How can a binder grip a site made largely of loops, where nonpolar side chains lie among charged groups and exposed backbone? It must cover the greasy parts without leaving the polar ones short of partners. The target here was a DUF2190 family protein from Lentisphaeria, possibly a single domain of it, and the binder was a nanobody. None of these nanobodies was made or assayed, so every structure and binding effect is a prediction.

Target sequence: MKARYVQRGDAVDFIPSVDLEAGEIVRLGNLIGVTKIPVKAGTRGTLALAGIFDVLKPAGMTFTAGSSVYWDSSLGAANKNGVLIGIAVQYAAAKSEIVQVLLNYSTQNQNGSSSGVEAEWLPL

Starting nanobody: EVQLVESGGGLVQTGDSLRLSCAASGSILDEYSTAWFRQAPGKQRELVARVWPSGSTYYADFAKVRFTISRDTAKQTVYLQMSSLRPEDTAVYYCAVYKDEKYYWGQGTQVTVSS

This is the structural model for those sequences.
């Protein structure tokens, strides 16, 4: 048996050391989690590890579909560097207040040569 | 270039109100979001509120009830109305804008709230 589906794995339990609001971006080892509801310090809560989330960004900043999105806690906004949280799933225009992020995905450079089947993001 | 000039800080008492102003150069407010940040002694700078060109706003949790960000686009000025001030609101308040892939910061205005 090479692999067997066991269950959907898109959230985990955790116990925070501080009170967290809903929509908190939390580092869990090599993963990023997002709280969907408030969690009190010392109590069990749940982190979403998957999904598409609206993340605040400043006007004037753009993201192309498939580009990496970072969270910068000192600025309270998405940025081009900081803690990697995922990839933009569609173009985020300069005037947009948010960027839509597919959580815990990263772009990896494929080797420079083209091989196999490729697809493109949907147009703006 | 981007120029941001804060004013309106000062010494006030607990429970007082205060309005900060940030004059922005050119037509900055028409294209870029503007934000207020604050930095208390020994603390990291933190977001207070942001306003987008659309007029939409975002507030940090501590500011949601007591503070109001607004703007006058004709004057290219952003305001922070602070009400029910507390000693923990004591900080240097900075105006900032994101443009050209970086943040521009004003010089800051001191707000001190005495008990």

Numbering runs sequentially along each chain and follows no antibody scheme. In the starting model, the binder's CDR2 loop laid W52 across target L56, K57, A59 and E97, while its S54 and S56 hydrogen-bonded to E97. Y98 of CDR3 covered target P58, G60 and M61, and framework R50 hydrogen-bonded to the backbone of target L75. This design was the first lead.

In round 1, E31->Y/S33->T/W52->R was predicted to bind the target much more loosely. In CDR1, E31 had only grazed target A59, but S33 had touched target P58 and hydrogen-bonded to the A59 backbone. W52 had supplied a broad ring and a hydrogen bond to the backbone of target K57. The variant could not be placed reliably. Putting arginine beside a target lysine, in place of that ring, was a plausible cause.

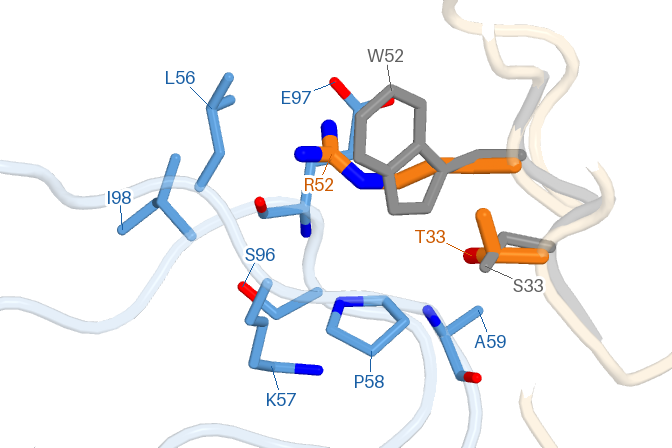
W52->R and S33->T overlaid on the earlier pose near target L56, K57, P58, A59 and E97, with old side chains gray, new ones orange and target residues blue. Throughout, dashed lines are the polar contacts of just the one model drawn; a bond that most other predictions lack is treated as absent in the text.

In round 2, S33->Y/S56->R pushed predicted binding sharply downward and left the binding mode uncertain. Tyrosine may have been too bulky for the space S33 occupied beside target P58 and A59. Arginine could in principle pair with target E97, but its length may have prevented it from replacing the hydrogen bond of S56.

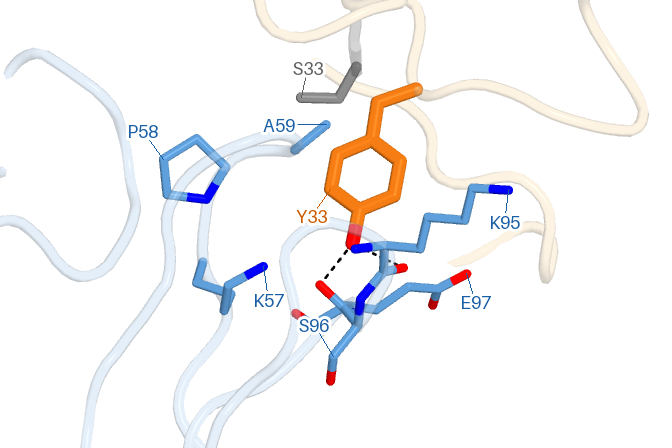
S33->Y beside target K57, P58, A59 and E97.

With Y32->F/Y98->T in place in round 3, modelled binding was weaker than for the current lead, and no dependable complex emerged. Y32 of CDR1 had scarcely reached target A59, whereas Y98 had spread over target P58, G60 and M61. The likelier loss was therefore at 98, since threonine cannot cover as much surface as a ring.

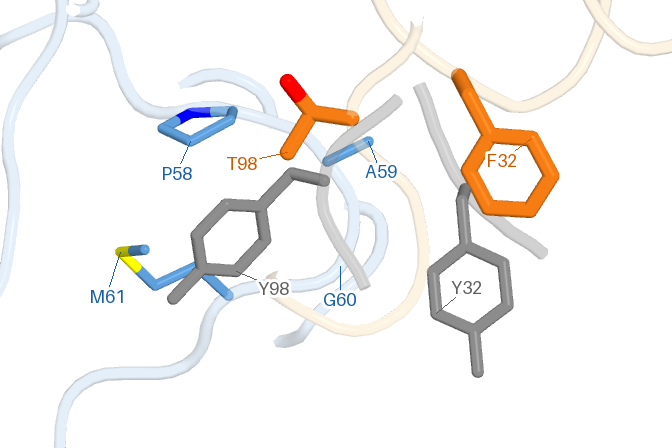
Y98->T and Y32->F near target P58, A59, G60 and M61.

Round 4 gave S33->K/Y58->D, by prediction a far weaker binder. Its orientation was unresolved, but both mutations put charge where uncharged groups had met the target: S33 at P58 and A59, and Y58 of CDR2 against L56. Stripping water from a charge is costly unless a partner compensates.

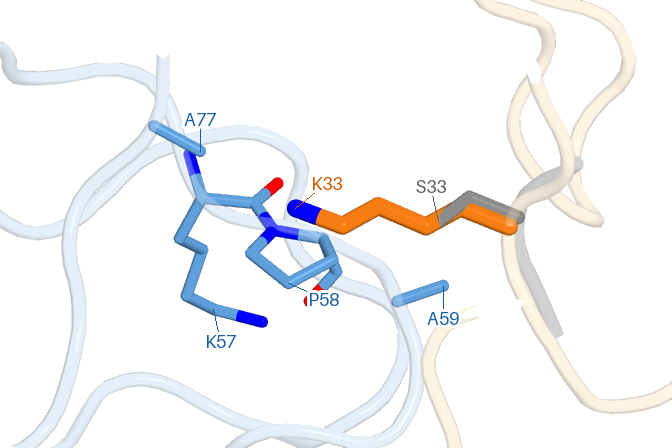
S33->K overlaid on the earlier pose near target K57, P58 and A59.

In round 5, W52->F/P53->S was a predicted improvement and became the current lead. F52 gave up the hydrogen bond to target K57 and the contact with A59, but still lay against L56, K57 and E97 and also reached A77. In CDR2, P53 had rested on target A59, whereas S53 hydrogen-bonded to target E97 through both backbone and side chain. Proline lacks a backbone NH, so replacing it supplied a donor suited to a carboxylate. That may have driven the gain, although the mutations were not separated.

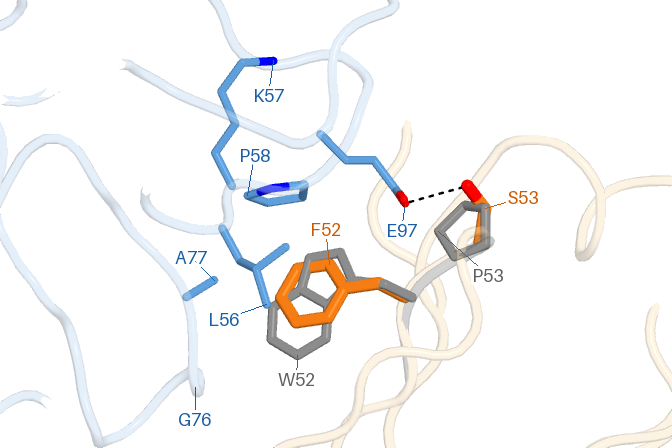
W52->F and P53->S, with the old binder overlaid on the new pose, near target L56, K57, A77 and E97.

Round 6 introduced S53->D/Y58->V, which was expected to bind far more loosely than the current lead. D53 kept the backbone hydrogen bond but pressed its negative charge against target E97, probably causing repulsion. Y58 had by now settled against target W71 and G76, and the smaller valine still touched both. Binder F52 lost target A77, and a new salt bridge from binder K64 to target E24 did not rescue the variant.

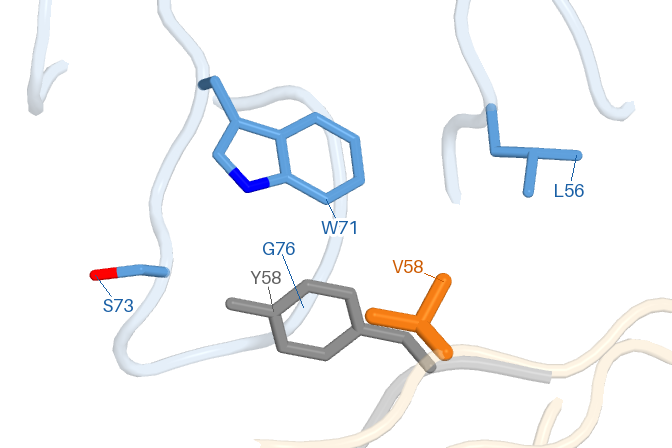
Y58->V near target L56, W71 and G76.

In round 7, Y32->K/T34->V/S56->H was predicted to bind more tightly, and all three mutations were carried forward. Like the tyrosine before it, K32 only brushed target A59, though it also neared G60 and the oppositely charged E97. Position 34 of CDR1 made no lasting contact as either residue, and H56 lay against target L56 as serine had. Binder R50 gained a contact with target A77, while F52 lost one. These small shifts did not clearly explain the gain.

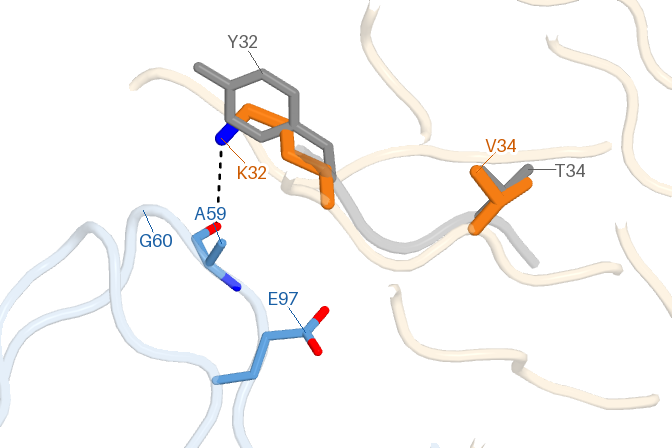
Y32->K and T34->V near target A59, G60 and E97.

In round 8, R50->P/S54->Y drove computed binding steeply down, and the variant found no settled position. Proline could not reproduce the reach of R50 to the target's L75 backbone and A77, and may have distorted its own strand. Tyrosine may also have crowded the turn where the S54 backbone bonded to target E97.

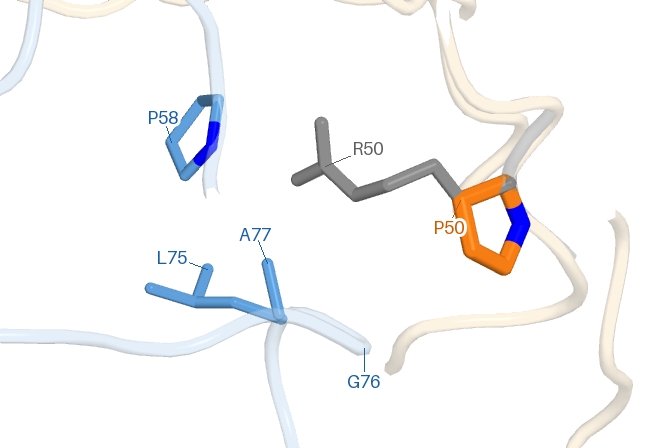
R50->P overlaid on the earlier pose near target L75, G76 and A77.

With F52->M/Y103->L in round 9, predicted binding was much weaker than for the current lead, with no trustworthy structure. F52 had lain against target L56, K57 and E97, and Y103 of CDR3 against target L75. Both replacements were hydrophobic, so greasiness alone seemed insufficient and a flat ring might be needed at one of these positions.

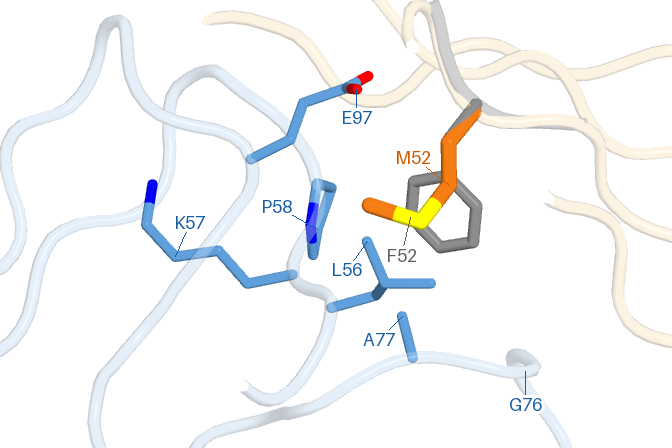
F52->M overlaid on the earlier pose near target L56, K57 and E97.

The R50->D/S54->T variant of round 10 was modelled as much the weaker binder, and its placement was doubtful. Aspartate is short and cannot donate the hydrogen bond that R50 made to the backbone of target L75. Threonine added a branch at 54, close to target E97, but its effect could not be judged separately.

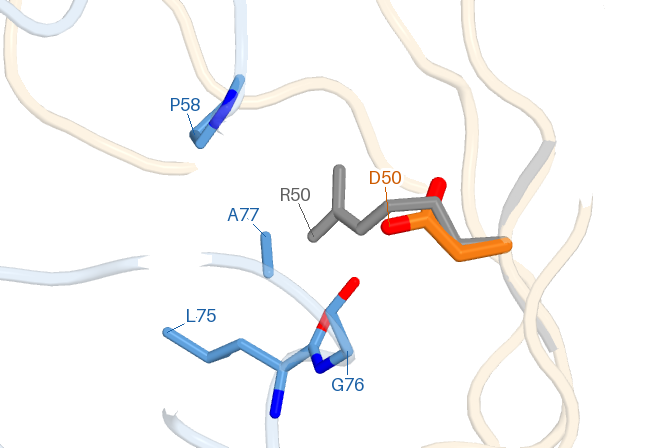
R50->D overlaid on the earlier pose near target L75, G76 and A77.

In round 11, R50->Q/S53->K was likely a major setback for predicted binding, again without a clear docking arrangement. Glutamine can donate hydrogen bonds but may have fallen short of target L75. Lysine offered a charge complementary to target E97, yet removed the serine hydroxyl already bonded there and added considerable bulk.

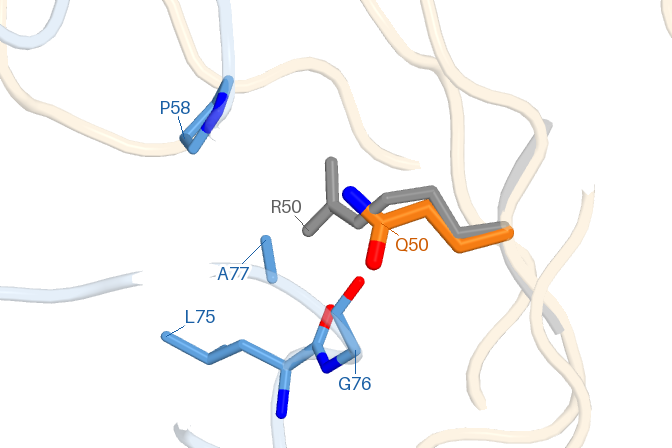
R50->Q overlaid on the earlier pose near target L75, G76 and A77.

Round 12 brought R50->Q/F52->S, computed to be far looser than the current lead. No reliable complex was obtained. Besides shortening the side chain that reached target L75, it removed the ring covering target L56, K57 and E97, so neighboring anchors were probably weakened together.

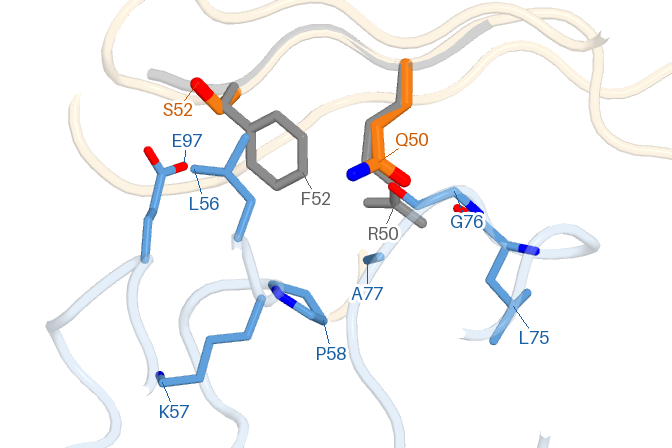
F52->S and R50->Q overlaid on the earlier pose near target L56, K57, L75 and E97.

In round 13, K32->Y/F52->W was predicted to bind about as well as the current lead, which was retained. Y32 rested on target A59, which lysine had only skimmed. W52 kept the contacts of phenylalanine, added target A77 and restored the hydrogen bond to the K57 backbone, while binder L47 lost target S74. Either ring appeared acceptable at 52, unless the two mutations had offsetting effects.

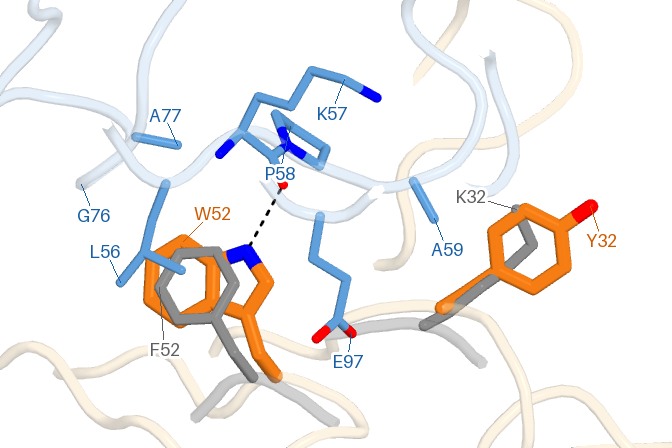
F52->W and K32->Y near target L56, K57, A59, A77 and E97.

In round 14, S33->D/R50->N/Y98->L sent expected binding far downward, leaving the interface undefined. S33 had been at the fringe of target P58 and E97, where aspartate risked repulsion. Asparagine lacked the reach of R50 toward target L75, and leucine lacked the flat face that Y98 presented to target P58, G60 and M61. Any of these could have contributed.

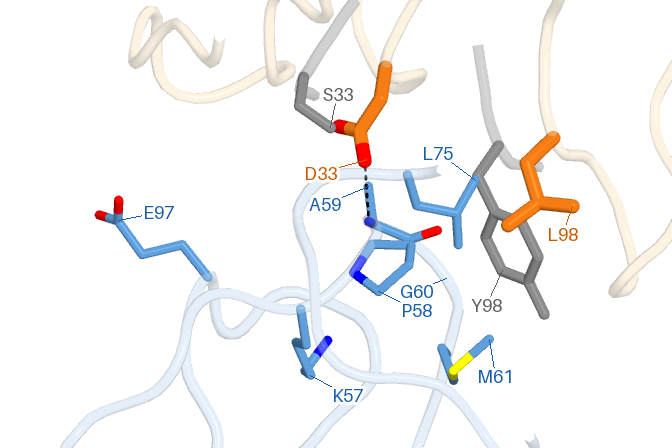
Y98->L and S33->D near target P58, G60, M61 and E97.

With F52->A/Y98->D in round 15, binding was predicted to be much weaker, and the nanobody could not be positioned with confidence. Alanine removed the ring beside target L56 and K57, while aspartate put a charge where tyrosine had covered target P58, G60 and M61. Much of the nonpolar contact was presumably lost.

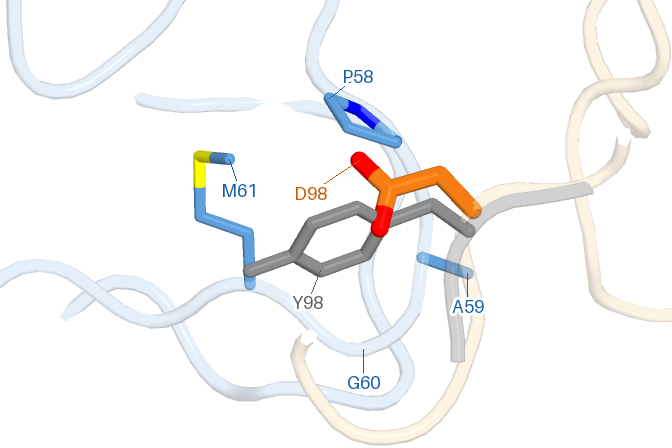
Y98->D overlaid on the earlier pose near target P58, G60 and M61.

The S53->A/Y103->L variant of round 16 was predicted to be the stronger binder and became the current lead. A53 lost the side-chain hydrogen bond to target E97 but kept the backbone one, and binder S54 gained a side-chain bond to E97, suggesting that the hydroxyl at 53 was dispensable. L103 touched target L75 as tyrosine had. Binder F52 regained target A77, while R50 lost that contact and framework F37 lost target L75. Neither mutation could be credited alone, but the tolerance of L103 pointed to methionine at 52 as the likelier problem in round 9.

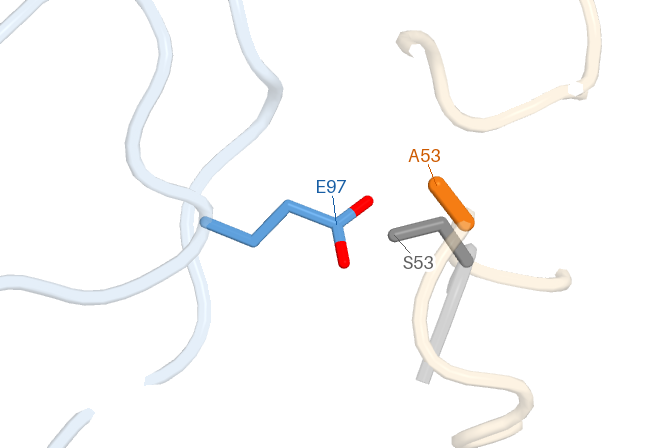
S53->A beside target E97.

This design was the best overall, with a confidently modelled interface and predicted binding far stronger than at the start. It carried Y32->K/T34->V/W52->F/P53->A/S56->H/Y103->L.

Final nanobody: EVQLVESGGGLVQTGDSLRLSCAASGSILDEKSVAWFRQAPGKQRELVARVFASGHTYYADFAKVRFTISRDTAKQTVYLQMSSLRPEDTAVYYCAVYKDEKLYWGQGTQVTVSS

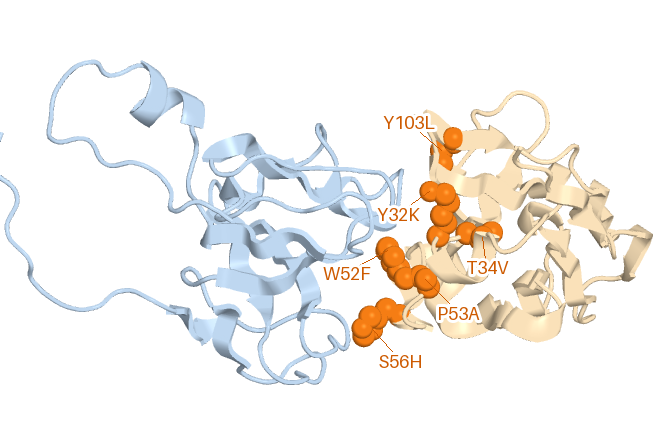
The final complex, with the target pale blue, the binder pale orange and side chains that differ from the start as orange spheres.

For this target, the predictions favored an aromatic ring at binder position 52, either phenylalanine or tryptophan, against target L56 and E97, and tyrosine at 98 over target P58, G60 and M61. They favored arginine at 50 to reach the backbone of target L75, with L47 and either leucine or tyrosine at 103 against that same residue. Target E97 was best served by backbone donors from a small, neutral residue at 53 and serine at 54. Binder H56 against target L56 and Y58 against target W71 and G76 completed the interface.

The predictions disfavored replacing R50, removing the ring at 52 or 98, adding bulk or charge at 33, 53 or 54, and especially placing an acid beside target E97. Because every round combined mutations, each of these preferences remained an inference.